Reading a minibinder interface on a DUF4358 protein, swap by swap

The surface that this binder covers is made of two helical stretches, a strand and the loops beside them, with exposed methionines and aromatic rings lying among polar side chains and open backbone groups. It belongs to a DUF4358 domain-containing protein from Oscillospiraceae, and the sequence used may be a single domain of that protein.

Target sequence: MKKLCAFLAAAVVCASMTSCGNQKDLTVDVNAMAKDLAEKVTYQDQIAPIDGDMAGMVYDIPEGVDNAVIYMGSGATAEEASVFEAKDEETAKKMKTSAEEHIKKQRDAFESYIPEEVKKLDKAIVEQKGRYVAVCVTDDTENAKKVIDGYLK

Starting binder, a 91-residue minibinder: SILDRLREAYEKFLESIKDGHAEEAVLEVVDVLEEAVEEGASAKDIVEVFKEVNKEYPPLIQIAKNYLLQAIQHADNYDKIVKILKEVFNQ

Structure prediction before any mutation:
Amino acid sequence: MKKLCAFLAAAVVCASMTSCGNQKDLTVDVNAMAKDLAEKVTYQDQIAPIDGDMAGMVYDIPEGVDNAVIYMGSGATAEEASVFEAKDEETAKKMKTSAEEHIKKQRDAFESYIPEEVKKLDKAIVEQKGRYVAVCVTDDTENAKKVIDGYLK
Amino acid sequence: SILDRLREAYEKFLESIKDGHAEEAVLEVVDVLEEAVEEGASAKDIVEVFKEVNKEYPPLIQIAKNYLLQAIQHADNYDKIVKILKEVFNQ
């Protein structure tokens, strides 16, 4: 009984440390992640990357967000795939708030003019893990979540 | 004038968002904007044209920005155009 309990406790501790101990060390290739979100997820529009110099026109980007990779549609849809890398988790939380405000602005605009797009915006994915934030606007949320989970776990 | 042409192109583009011709119309806006910059129109005057028209179409501005961001990716005088549009949409 005591020997079996010690063995099981050691196994549980090893599994827990492996799962829990790697959250702080999460490192993501944000260019690869954004490209996979753009290519492995189905979109109605053709989404394409925008130049990094324009990221601040799309999002209110907090100081300390070191990388922003944005793929967006032609303007006829609200479809996008965007990935942000912050210097730390606190800055990523601010970026997540900015992303939620961006989605709200898009929803308000499309509701007036292209209301069919509101369905995608209501199910928009805005996910933070550690110092990373991912945004995806698509009808194909199942594949978008799979890609995001593959990078942010 | 080139600024009058820019105003007309931009107004036509904003009207076209509802009519489904926005992809072609936004390319005309970019063409006229490139020409305005090449002819030496001041950035201040160009920004004022956009801001004056935007006052007449406030609900469309977010969608207009989306179209313009994609349409300018390969524009001549890109750095100047980006600065102009940052002034238009971030003010």

Every structure here, and every gain, loss or lack of change, is estimated by computation rather than measured. The binder's fourth helix supplies most of the contacts, running from the target's Tyr113 and Gln106, past Met72, to Met54 and Ile50. The fifth helix adds cover over the target's Met54 and Met57. Each variant makes one swap in the incumbent, the best design so far, and is compared with it.

The first variant carries Q73F, and the predicted effect is negative. In the fourth helix, the binder's Gln73 rests against the target's Ile50 and hydrogen bonds to the backbone of Asp51. Phenylalanine does neither and only grazes the target's Pro49. Its ring has no group that could replace the amide's hydrogen bond, which probably contributes to the loss.

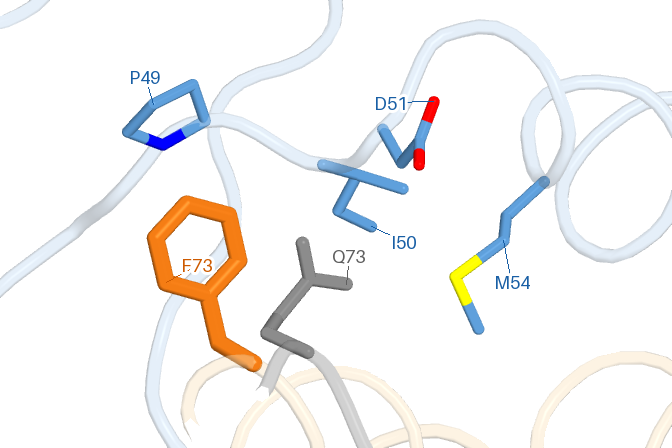
Q73F beside the target's Pro49, Ile50, Asp51 and Met54, with the old side chain in gray, the new one in orange and target residues in blue. The close-ups each come from a single predicted structure, whose polar contacts are dashed; the text goes by what most predictions agree on, which may be fewer bonds.

L69I, one turn earlier in that helix, brings a predicted gain. Leucine lies against the target's Met54 and Met57; isoleucine keeps both and also reaches Ile50 and Met72. The two side chains are isomers, but isoleucine branches closer to the backbone, and that shape seems to fit this hydrophobic pocket better. Although the binder's Gln62 slips away from the target's Lys105, this variant becomes the incumbent.

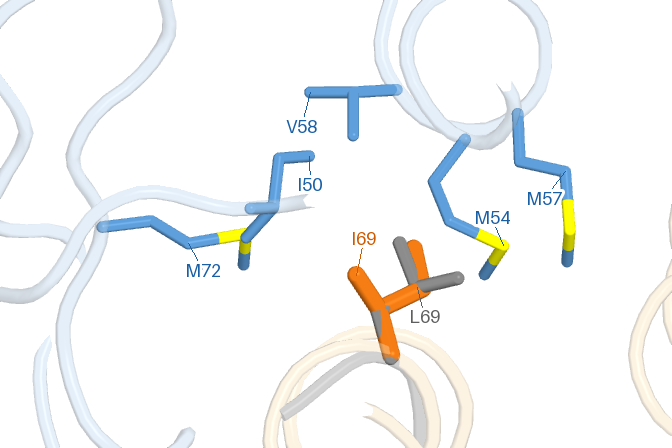
L69I among the target's Ile50, Met54, Met57, Val58 and Met72.

With K86R, in the fifth helix, the predicted effect is neutral. Arginine, like lysine, hydrogen bonds to the backbone of the target's Asp53 and leans on Met57. Either long, positively charged side chain can apparently do this job, and the incumbent keeps lysine.

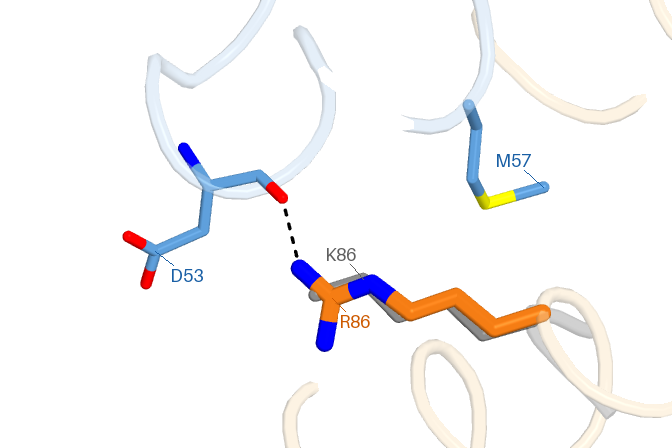
K86R with the target's Asp53 and Met57.

I17F, in the first helix, gives a predicted loss. Neither isoleucine nor phenylalanine holds a steady contact with the target. Elsewhere, the binder's Tyr67 leaves the target's Ser74, and the binder's Gln70 drops its hydrogen bond to the backbone of Ala48, although Gln62 regains the target's Lys105. The bulky, rigid ring may act indirectly, by disturbing how the fourth helix sits.

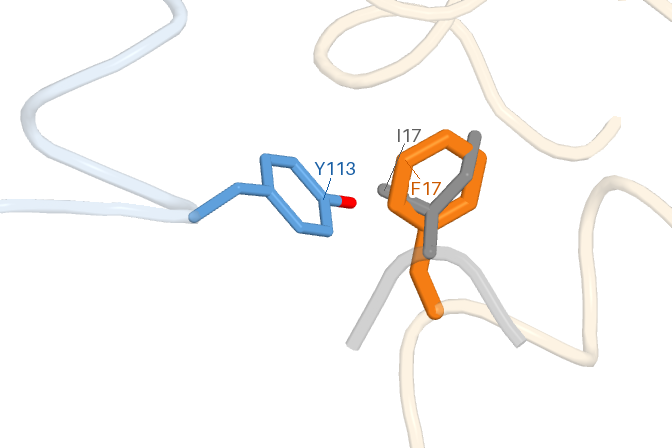
I17F, shown with the target's Tyr113.

For Y67L the predicted effect is negative. Tyrosine, in the fourth helix, covers the target's loop of Ser74, Gly75 and Ala76, and leucine touches the same residues. The binder's Glu23 now meets that loop too, and comes near the target's Asp45, another negative charge. A broad ring may cover these small residues better than leucine can, and charge repulsion may add to the cost.

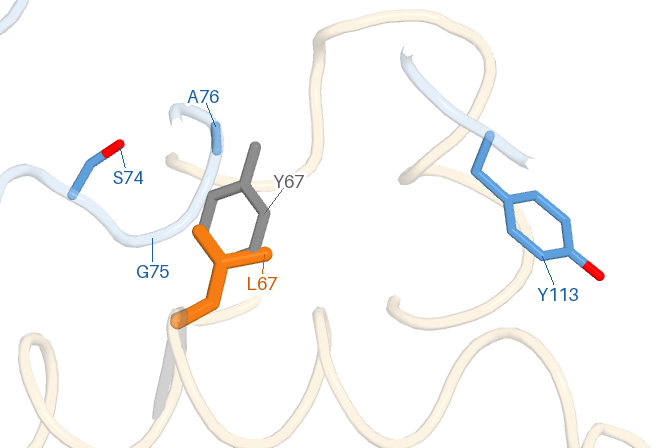
Y67L with the target's Ser74, Gly75, Ala76 and Tyr113.

Q73Y produces a predicted loss. Like phenylalanine, tyrosine merely brushes the target's Pro49, giving up glutamine's contact with Ile50 and its hydrogen bond to the Asp51 backbone. The hydroxyl can form hydrogen bonds, but at the end of a rigid ring it is presumably in the wrong place for this one.

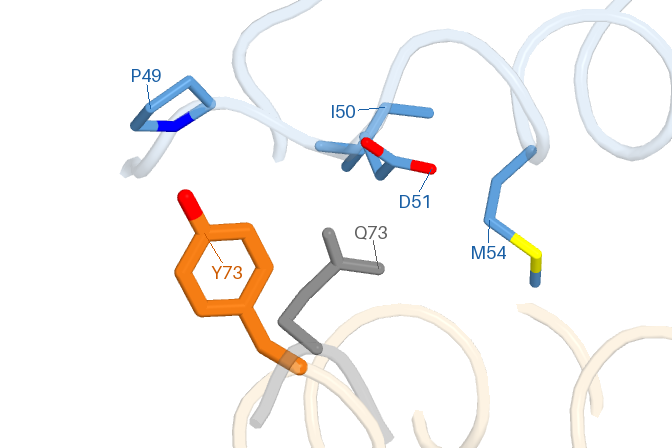
Q73Y next to the target's Pro49, Ile50, Asp51 and Met54.

The next variant, Q73V, has a negative predicted effect. The short valine makes no lasting contact with the target, and the binder's Gln70 also comes away from the target's Ser74. Since a small side chain loses out just as the rings do, bulk alone is an unlikely explanation. All three replacements lack glutamine's combination of flexible reach and a polar tip.

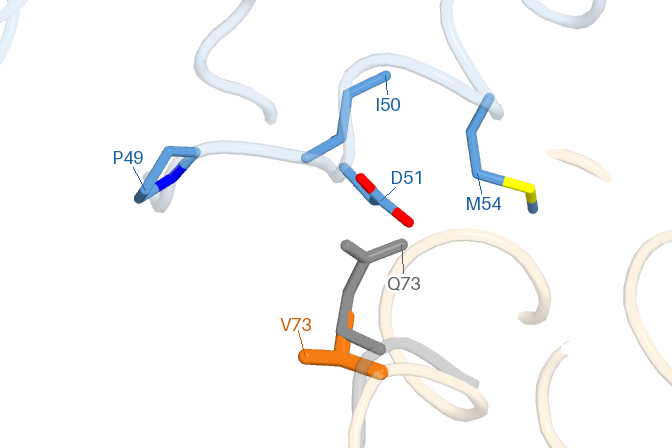
Q73V alongside the target's Pro49, Ile50, Asp51 and Met54.

I17M leaves the prediction essentially unchanged and is not kept. Methionine reaches the target's Tyr113, which isoleucine does not, and the binder's Tyr67 gains a hydrogen bond to the same residue. Against that, the binder's Leu60 loses Tyr113, and its Glu23 approaches the target's Ser74 and negatively charged Asp45. These changes may cancel out, with flexible methionine easier to accommodate here than phenylalanine.

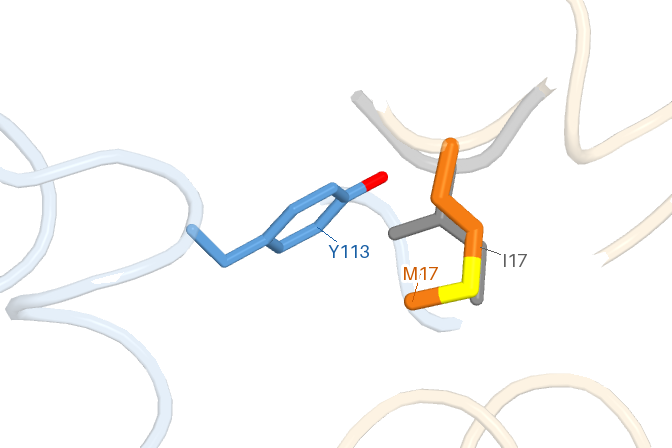
I17M and the target's Tyr113.

N66H, in the fourth helix, causes a large predicted loss. Asparagine touches the target's Met72 and hydrogen bonds to Gln106. Histidine preserves both interactions and also presses against Gly75 and Gln106, while the binder's Gln70 loses the target's Ser74. The contacts do not explain so large a drop. One possibility is that the ring crowds a space suited to a small amide, since extra contact need not mean a better fit.

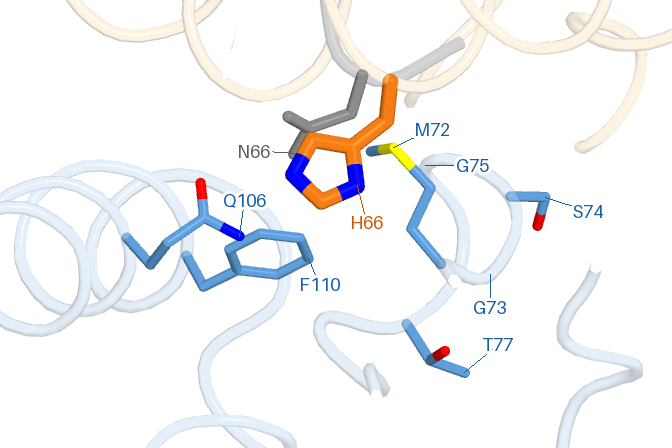
N66H with the target's Met72, Gly73, Ser74, Gly75, Thr77, Gln106 and Phe110.

The predicted effect of K18E is neutral, so lysine stays. In the incumbent, this first-helix residue only skims the target's Tyr113, and glutamate does the same. Charge probably matters little at such a peripheral position.

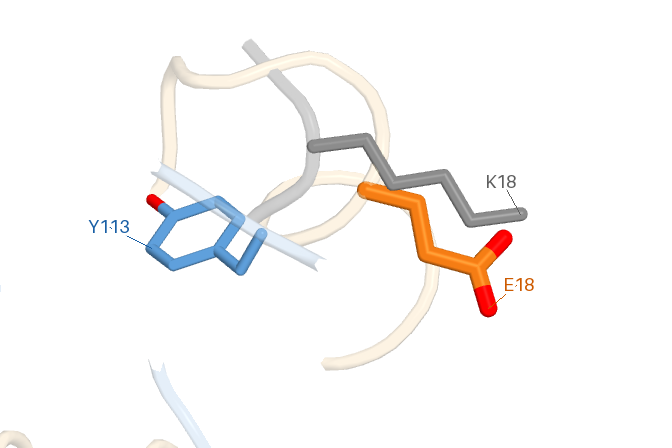
K18E near the target's Tyr113.

I63L, in the fourth helix, yields a predicted gain. Both side chains sit against the target's Ala109, Phe110 and Tyr113, and the only contact change is that the binder's Asn66 leaves the target's Met72, so the contacts offer no clear reason. Leucine generally favors a helix more than isoleucine does, and may also settle better against the aromatic rings. This variant, carrying L69I and I63L, becomes the incumbent.

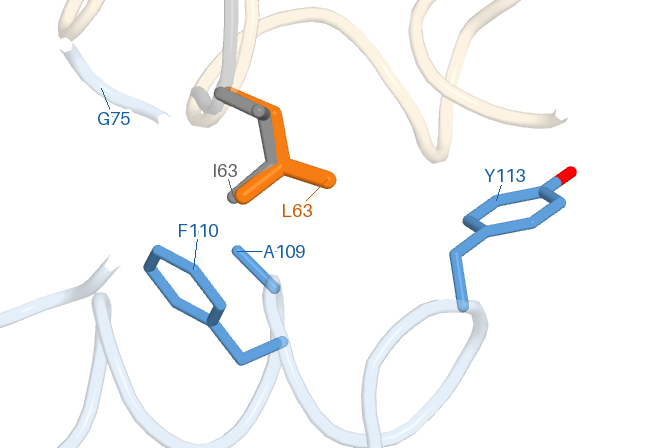
I63L with the target's Gly75, Ala109, Phe110 and Tyr113.

Q70R comes out level in the prediction. Glutamine, in the fourth helix, hydrogen bonds to the backbone of the target's Ala48, Met72 and Gly73 and touches Ser74. Arginine trades the Ala48 bond for one to the Gln46 backbone and lies more broadly across the site. Both are long hydrogen bond donors, which may be what counts here, and glutamine is retained.

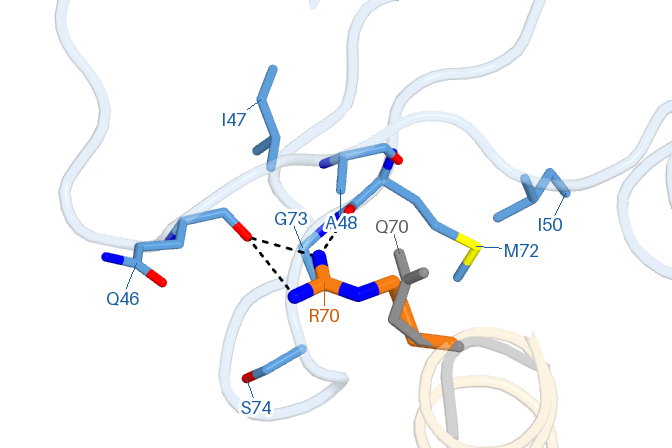
Q70R among the target's Gln46, Ile47, Ala48, Ile50, Met72, Gly73 and Ser74.

Q62L, near the start of the fourth helix, brings neither a predicted gain nor a predicted loss, and is set aside. Leucine keeps glutamine's contacts with the target's Lys105 and Ala109 but cannot hydrogen bond to Gln106. That bond seems dispensable, perhaps because the binder's Asn66 still provides one to the same residue.

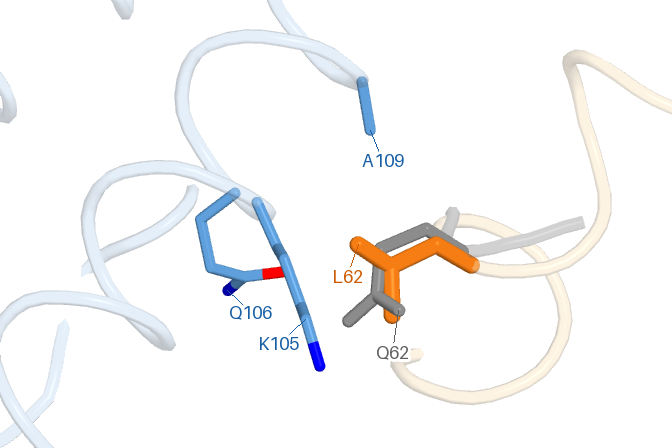
Q62L with the target's Lys105, Gln106 and Ala109.

Y67L, now made in the incumbent containing Leu63, results in a predicted loss. Leucine keeps the target's Gly75 and Ala76 but loses Ser74, which hydrogen bonds to the binder's Glu23. That glutamate again nears the target's Asp45, and the binder's Ile69 lets go of the target's Met72. A loss in both backgrounds supports the idea that tyrosine covers this loop better.

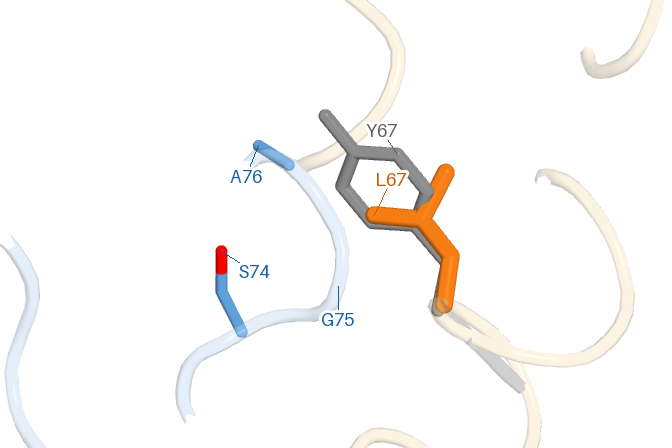
Y67L at the target's Ser74, Gly75 and Ala76.

For Q91T the predicted effect is neutral, and the incumbent stands. This residue forms the binder's C-terminal end, where neither glutamine nor threonine stays in contact with the target, so there is probably little for the swap to alter.

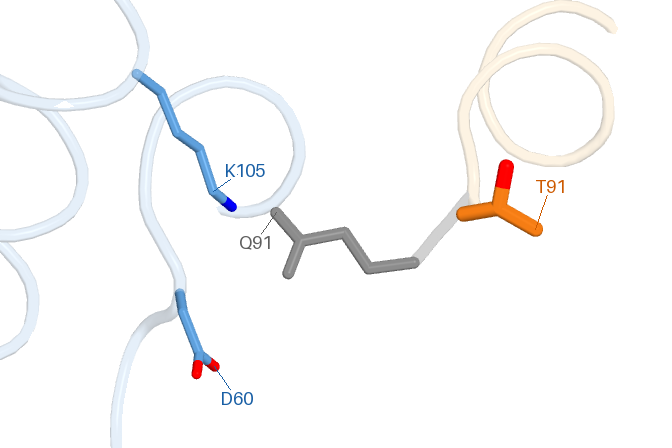
Q91T, shown with the target's Asp60 and Lys105.

The best design overall carries just L69I and I63L. Together they give a large predicted gain over the start, with an interface that is modelled confidently.

Final binder: SILDRLREAYEKFLESIKDGHAEEAVLEVVDVLEEAVEEGASAKDIVEVFKEVNKEYPPLIQLAKNYLIQAIQHADNYDKIVKILKEVFNQ

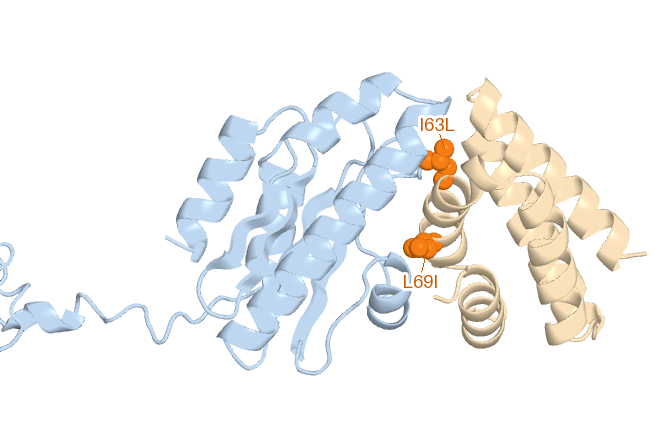
The whole final complex, with the target in pale blue, the binder in pale orange and the side chains that differ from the start as orange spheres.

Against this target, the predictions favor well-shaped aliphatic side chains at two hydrophobic patches. The binder's position 69 prefers isoleucine in the pocket of Ile50, Met54, Met57, Val58 and Met72, while position 63 prefers leucine against Ala109, Phe110 and Tyr113. The binder's Ile72, Tyr78, Val82 and Phe89 complete the cover over the target's Met54 and Met57, though their importance is untested.

Around these patches, the predictions favor the binder's small Asn66 facing the target's Gln106, its Tyr67 over the Ser74 loop, and long hydrogen bond donors that reach the target's backbone: glutamine at 73, glutamine or arginine at 70, and lysine or arginine at 86. Binder positions 18, 62 and 91 tolerate the swaps tried. The choices to avoid, by these predictions, are phenylalanine at 17, leucine at 67, an aromatic ring or valine at 73, and above all histidine at 66.